A binder for this site on a putative albicidin resistance protein from Gammaproteobacteria faces a problem of mixed chemistry. Acidic and basic side chains lie among nonpolar ones, across helices and loops, and covering the greasy patches must not leave charged groups stranded without water or a partner. The structures and outcomes described here are all model predictions, and none comes from an experiment.

The target sequence: MPPSRRWLNRPASRPAIIAYITEAFAESKLAIWARYLDEEEMAFTRQHYFDRLQEWPALVAKLHQACREGVAPDSASGQALARAWLELFQSYAGTRPQTLQKFRRAMEQEPHLMKGTWMTPAVLSWLQQATGSLMRQAQGPAAG

The starting binder, a nanobody: EVQLVESGGGLVQAGGSLRLSCVASGITISNSVLAWYRQPPGNERDWVATIYRGSTQYADSVKGRFTVSRDNAKNTLYLQMNSLEPEDTATYYCWDSRLFIWGQGTLVTVSS

A model of the two together, with the target as the first chain:
């Protein structure tokens, strides 16, 4: 019996399942990041990774919806999602540019980091474009 | 309207001290990741310090000389800069993790 569209579109159930899976993979992610981060960077991440973990499922659902709907990464709504993503990411990664680059490199090189995240290559590519544009704007144009 | 306004910059002799303030309006900073950046004349903006929930991080070039702090009741981020060197000359900007608008910044000039 095919499920009705109503129960497939129950957002409260999706965030709870996503939060559970994310917690189950948390320690494996920390172990991978320990190979890229120095001790100070890793201590910050271990201390704060769980602080806002419960907020990720709703954001990931919005990212998938934006990708399915063809939202342009540099549009107002796309940039708002990029800001929300960066806020959550920076809460455990900090703001040091070299550290943020280490996280990006790890994501590119470590397929295991994608397990339990519900992120697809298409959504990751979209997000990379959106955050790249946002970070360039936040740095400001050179002498504008 | 949400704003970050930096202040406290000025001209100071090498070895001196300054305290920068960043007052937030239109938003509460209590759970934000907060940071200071600086842009030396003719150069790119560099990260200086981060504060989040009692954790701090510092660029190697300022570690031991600069202290980042915040006062949630005043909605204000601080940067205490001691033992200033000419290389610290820059426009200093604050950053809130929910904000992507840079203010005018506050200029610090350290003379020898």
């Amino acid at each position: 019996m095919p499920p009705s569209r109503r129960w497939l579109n129950r957002p409260a159930s999706r965030p709870a399942i996503i939060a559970y899976i994310t917690e189950a993979f948390a320690e494996s992610k920390l172990a991978i990041w320990a190979r890229y981060l120095d001790e100070e960077e890793m201590a910050f991440t271990r201390q704060h990774y769980f602080d806002r973990l419960q907020e990720w499922p709703a954001l990931v659902a919005k990212l998938h919806q934006a990708c399915r709907e063809g939202v342009a990464p540099d549009s107002a709504s796309g940039q708002a999602l990029a800001r929300a993503w960066l806020e959550l990411f920076q809460s455990y990664a900090g703001t040091r540019p070299q550290t943020l680059q280490k996280f990006r490199r790890a994501m590119e090189q470590e397929p295991h980091l994608m397990k339990g995240t519900w992120m697809t290559p298409a959504v990751l590519s979209w997000l990379q474009q959106a955050t790249g544009s946002l970070m360039r704007q936040a740095q400001g144009p050179a002498a504008g | 309207e949400v704003q970050l306004v930096e202040s406290g910059g000025g001209l100071v002799q090498a070895g001196g001290s300054l305290r920068l303030s960043c007052v937030a309006s239109g938003i509460t900073i209590s759970n934000s990741v907060l940071a200071w950046y600086r842009q030396p004349p003719g150069n790119e903006r560099d990260w200086v310090a981060t504060i989040y929930r009692g954790s701090t991080q510092y660029a190697d070039s300022v570690k031991g000389r600069f202290t980042v702090s915040r006062d949630n009741a005043k909605n204000t981020l601080y940067l205490q800069m001691n033992s200033l060197e000419p290389e610290d000359t820059a426009t200093y900007y604050c950053w809130d993790s929910r904000l992507f608008i840079w203010g005018q910044g506050t200029l610090v000039t350290v003379s020898s």

Numbering is sequential along each chain and follows no antibody scheme. At the start, the binder's CDR2 loop lies against target Phe44, His48 and Asp51, its CDR3 meets the region around target Glu87 and Leu134, and its framework residues Tyr37 and Trp47 hydrogen-bond to target Thr95.

Incorporating Phe100→Tyr in CDR3 is predicted to boost affinity greatly. The phenylalanine rests against target Arg83, Leu86, Leu134 and Ala138. Tyrosine keeps these neighbours and adds Met135, while binder Ser97 loosens against target Glu87. A ring with a polar tip plausibly suits this largely nonpolar patch with its charged edge, although no new hydrogen bond appears. This variant becomes the running best.

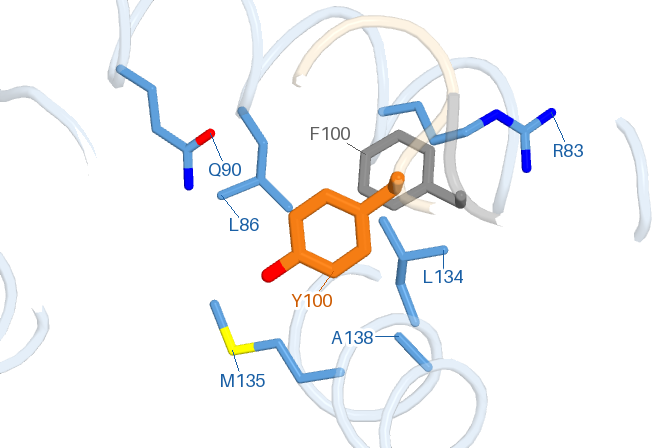
Phe100→Tyr beside target Arg83, Leu86, Leu134, Met135 and Ala138, with the old side chain gray, the new one orange and target residues blue. These views use one predicted model apiece and draw its polar contacts as dashes; the discussion ignores those that don't recur across predictions.

With Gln57→Arg in CDR2 and Ser97→Asp and Leu99→Tyr in CDR3, the variant's predicted affinity falls sharply. Gln57 lies against target Phe44, while Ser97 only grazes target Glu87 and Gln90, and Leu99 grazes Arg83. The model cannot place the altered binder reliably. An aspartate near Glu87 may be repelled, but that change is not tested alone.

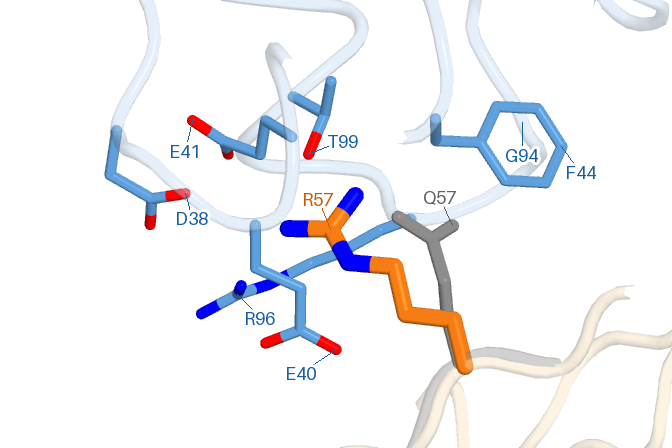
Gln57→Arg near target Glu40, Glu41 and Phe44, with the variant overlaid on the earlier design's pose.

Leu99→Ala in CDR3 renders the binder stickier toward the target in the model. Both side chains merely brush target Arg83, so the contacts do not explain the gain. The alanine is carried forward.

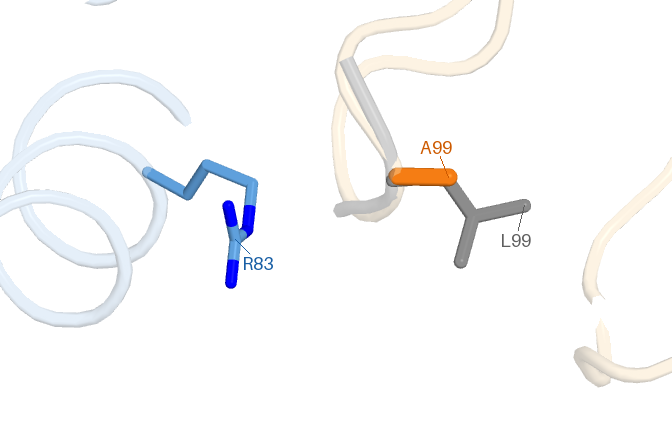
Leu99→Ala beside target Arg83.

Arg53→Phe and Ser55→Gly in CDR2, with Tyr100→Phe in CDR3, make predicted binding much weaker. The variant gives up the charge that pairs Arg53 with target Asp51 and the hydroxyl of Ser55, a residue that hydrogen-bonds to target Gln47 and His48. It also undoes the earlier gain at position 100. No dependable pose emerges, and each change may contribute.

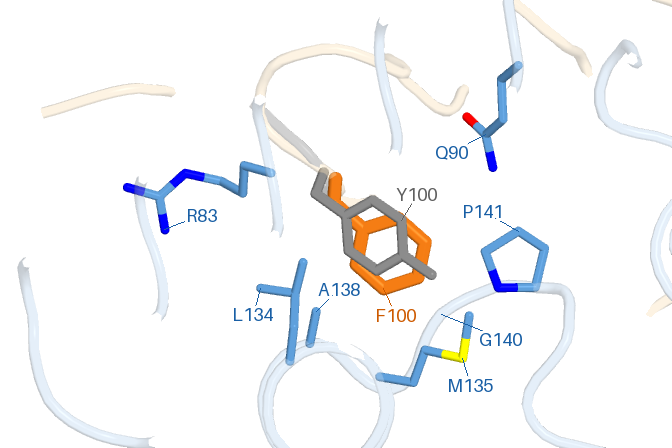
Tyr100→Phe near target Arg83, Leu134, Met135 and Ala138, with the variant overlaid on the earlier design's pose.

The binder bearing Ser55→Thr in CDR2 and Arg98→Pro and Tyr100→Asn in CDR3 is predicted to stick far worse than the running best, and its placement is uncertain. Proline cannot reproduce the salt bridge from Arg98 to target Glu87, and it restricts the backbone. Asparagine offers little nonpolar surface to target Leu86 and Leu134. Threonine keeps a hydroxyl for target Gln47 and His48, but its own effect is hidden among the others.

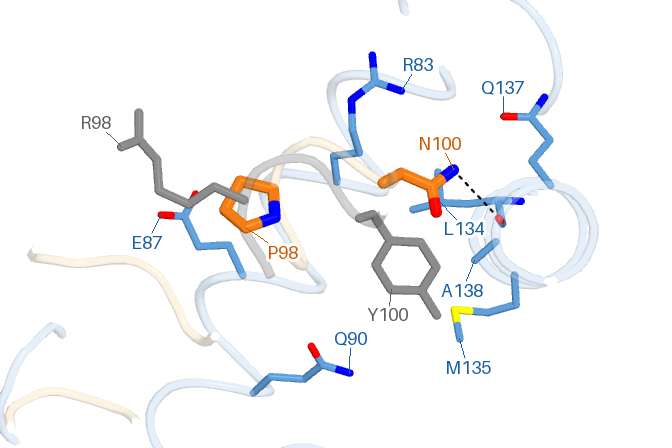
Tyr100→Asn and Arg98→Pro near target Arg83, Glu87, Leu134 and Met135.

Incorporating Tyr52→Gln in CDR2 with Trp95→Tyr and Ser97→Asn in CDR3 is expected to reduce affinity severely. Tyr52 covers target Phe44, His48 and Ser91, Trp95 lies against target Thr95 and Pro141, and Ser97 has only glancing contacts. One ring disappears, another shrinks and the serine gives way to a larger amide. With no trustworthy structure for the variant, the loss cannot be assigned among them.

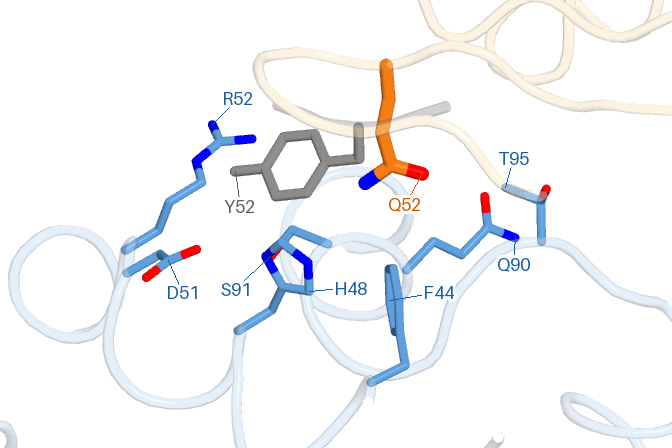
Tyr52→Gln near target Phe44, His48 and Ser91.

With Ile29→Leu in CDR1, Gln57→Ile in CDR2 and Ser97→Gly in CDR3, the variant's computed affinity increases. Position 29 has no lasting target contact before or after, and position 97 still skims target Glu87 and Gln90. Ile57 keeps the contact with target Phe44 and also reaches Glu40. A branched hydrocarbon is a reasonable partner for an aromatic ring, though the credit belongs to the set. All three changes are carried forward.

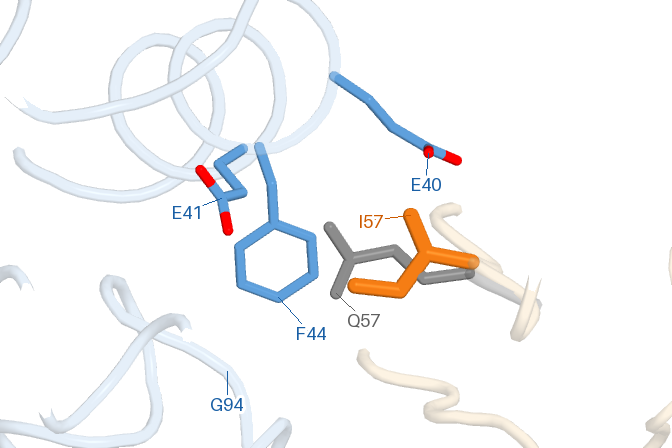
Gln57→Ile beside target Glu40, Glu41 and Phe44.

Ala35→Val in CDR1, Tyr52→Ser in CDR2 and Gly97→Ala in CDR3 render the modelled binder far less sticky, leaving it without a credible pose. Ala35 already touches target Thr95, so valine may crowd it. Serine removes the ring lying over target Phe44 and His48, and alanine adds a methyl group near target Glu87. The individual effects remain unresolved.

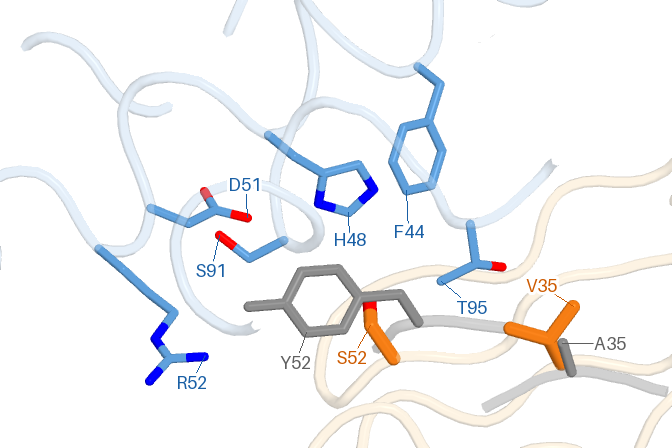
Tyr52→Ser and Ala35→Val near target Phe44, His48, Ser91 and Thr95.

Tyr58→Asn in CDR2 makes predicted binding essentially no different. Either residue scarcely reaches target Glu40, which suggests that the ring does little for recognition. The running best keeps its tyrosine.

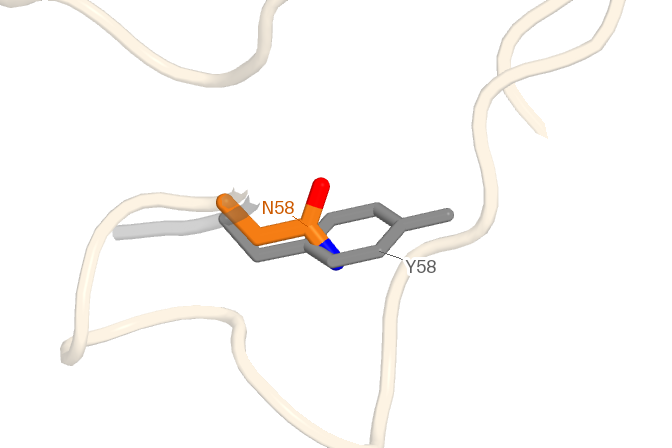
Tyr58→Asn, with no target residue close enough to be drawn.

The binder bearing Trp95→Ser in CDR3 is predicted to stick far worse than the running best. The tryptophan presses against target Gln90 and Thr95, whereas serine makes no sustained contact. Binder Tyr37 also loses a hydrogen bond to target Thr95, and binder Tyr100 loses its contact with target Arg83. The broad indole ring therefore seems both to fill space and to help seat other parts of the interface.

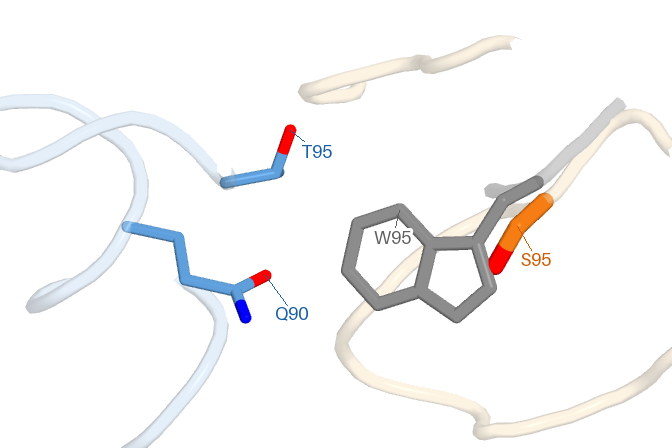
Trp95→Ser beside target Gln90 and Thr95.

Incorporating Arg53→Tyr in CDR2 is predicted to reduce affinity steeply. Arginine lies against target Asp51 and forms a salt bridge with it, and the tyrosine variant finds no convincing pose. Since this change stands alone, the loss belongs to position 53, where a flexible, positive side chain probably suits the acidic neighbour better than a neutral ring does.

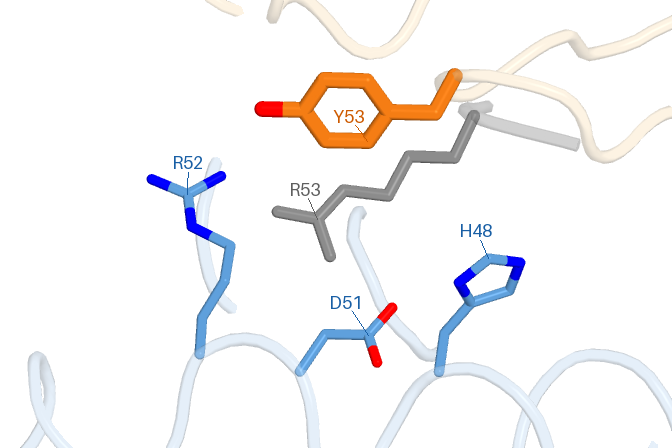
Arg53→Tyr near target His48, Asp51 and Arg52.

With Leu34→Asn in CDR1 and Tyr52→Gly and Tyr58→Asn in CDR2, the variant's predicted affinity rises. Position 34 stays clear of the target, and position 58 remains peripheral. Gly52 only brushes target Phe44 and His48, which the tyrosine covered, but CDR1 gains contacts: binder Ser30 hydrogen-bonds to target Glu87, Ser32 hydrogen-bonds to target Arg52, and Val33 settles against Glu87. In exchange, binder Arg53 loses its salt bridge while still touching target Asp51, and Ser55 no longer nestles against target Phe44 and His48.

Glycine may let the loops resettle, though it is not tested alone. The result also cautions against blaming the earlier glutamine and serine variants simply on the missing ring at position 52. All three changes are carried forward.

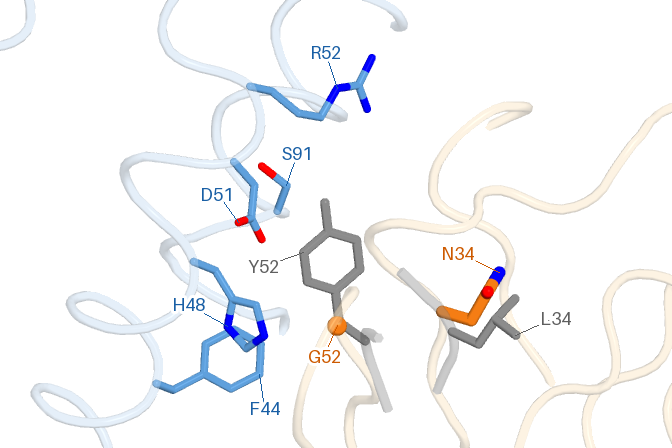
Tyr52→Gly and Leu34→Asn near target Phe44, His48, Arg52 and Ser91.

Arg53→His and Ser55→Phe in CDR2, with Tyr100→Ile in CDR3, render the binder much less sticky in the model, with no well-defined pose. Histidine is a shorter, mostly neutral partner for target Asp51. Phenylalanine cannot supply the serine's side-chain hydrogen bonds to target Gln47 and His48, and isoleucine lacks the tyrosine's reach across the patch around target Leu134. Any of these could be responsible.

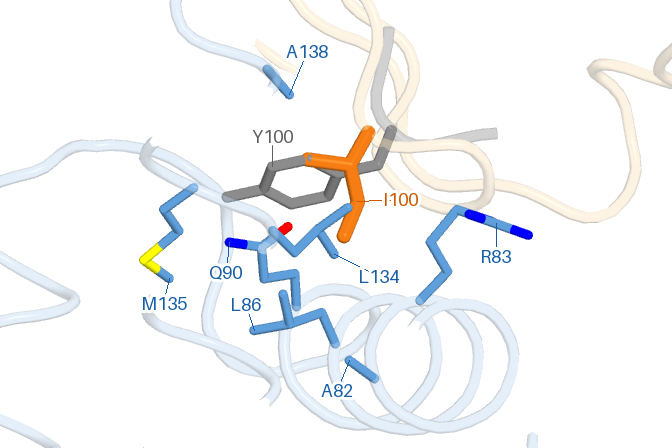
Tyr100→Ile near target Arg83, Leu86, Leu134 and Met135, with the variant overlaid on the earlier design's pose.

Arg98→Asn in CDR3 makes computed binding far weaker. Arginine lies against target Glu87, whereas the asparagine variant cannot be positioned with confidence. Although the running best shows no salt bridge here, the arginine's length and positive charge probably both suit the glutamate.

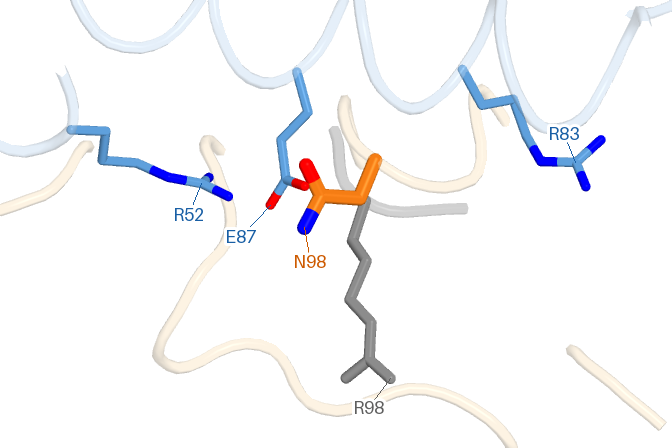
Arg98→Asn near target Arg83 and Glu87, with the variant overlaid on the earlier design's pose.

The binder bearing Ala35→Leu in CDR1 and Arg98→Asn and Tyr100→Ile in CDR3 is expected to stick far worse than the running best, and again lacks a reliable pose. Losing the arginine beside target Glu87 is already enough for a large drop. The variant therefore says little about leucine's bulk against target Thr95 or isoleucine's fit against target Leu86 and Leu134.

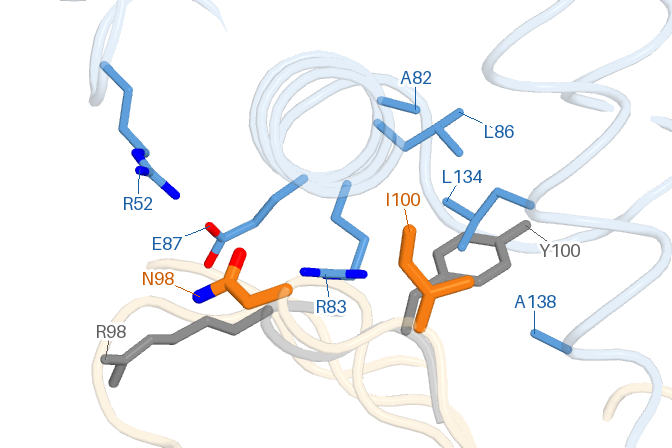
Tyr100→Ile and Arg98→Asn near target Arg83, Leu86, Glu87 and Leu134, with the variant overlaid on the earlier design's pose.

Incorporating Arg98→His in CDR3 is predicted to reduce affinity greatly, and the binder's placement becomes doubtful. Like asparagine, histidine can form hydrogen bonds but is shorter than arginine and largely uncharged. Polarity alone appears insufficient beside target Glu87.

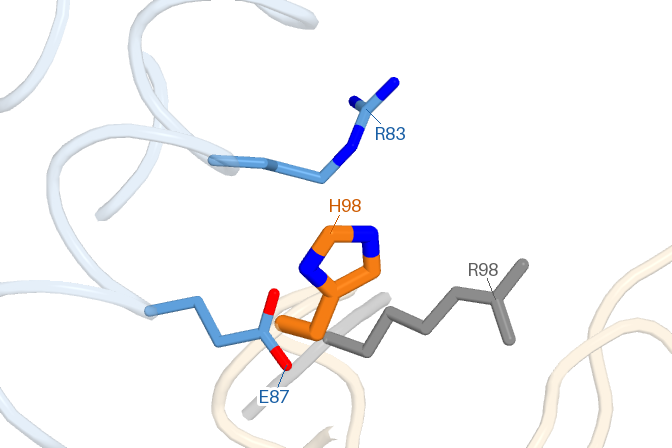
Arg98→His near target Arg83 and Glu87, with the variant overlaid on the earlier design's pose.

The best design overall carries Ile29→Leu, Leu34→Asn, Tyr52→Gly, Gln57→Ile, Tyr58→Asn, Ser97→Gly, Leu99→Ala and Phe100→Tyr. It is predicted to bind far better than the starting nanobody, with a confidently modelled interface.

Its sequence: EVQLVESGGGLVQAGGSLRLSCVASGITLSNSVNAWYRQPPGNERDWVATIGRGSTINADSVKGRFTVSRDNAKNTLYLQMNSLEPEDTATYYCWDGRAYIWGQGTLVTVSS

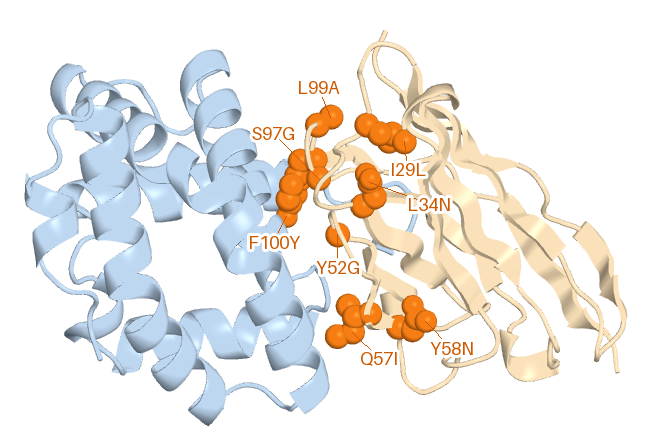
The whole final complex, with the target pale blue, the binder pale orange and side chains that differ from the start shown as orange spheres.

The predictions favor a binder that pairs large rings with well-placed positive side chains. Single changes support tyrosine at binder position 100 against the target's Leu86, Leu134 and Met135 patch, tryptophan at 95 against target Gln90 and Thr95, and arginines at 53 and 98 beside target Asp51 and Glu87. They also favor alanine over leucine at 99, while position 58 tolerates either tyrosine or asparagine.

Evidence from grouped changes is less direct. It favors isoleucine at 57 against target Phe44, glycines at 52 and 97, and keeping Ser55 for hydrogen bonds to target Gln47 and His48. The final model also surrounds target Thr95 with binder Ala35, Tyr37, Trp47 and Thr50. The clearest things to avoid are shrinking Trp95 to serine and replacing either arginine with a neutral residue. Added bulk at 35 or 97 also warrants caution, although it is only ever tried alongside other changes.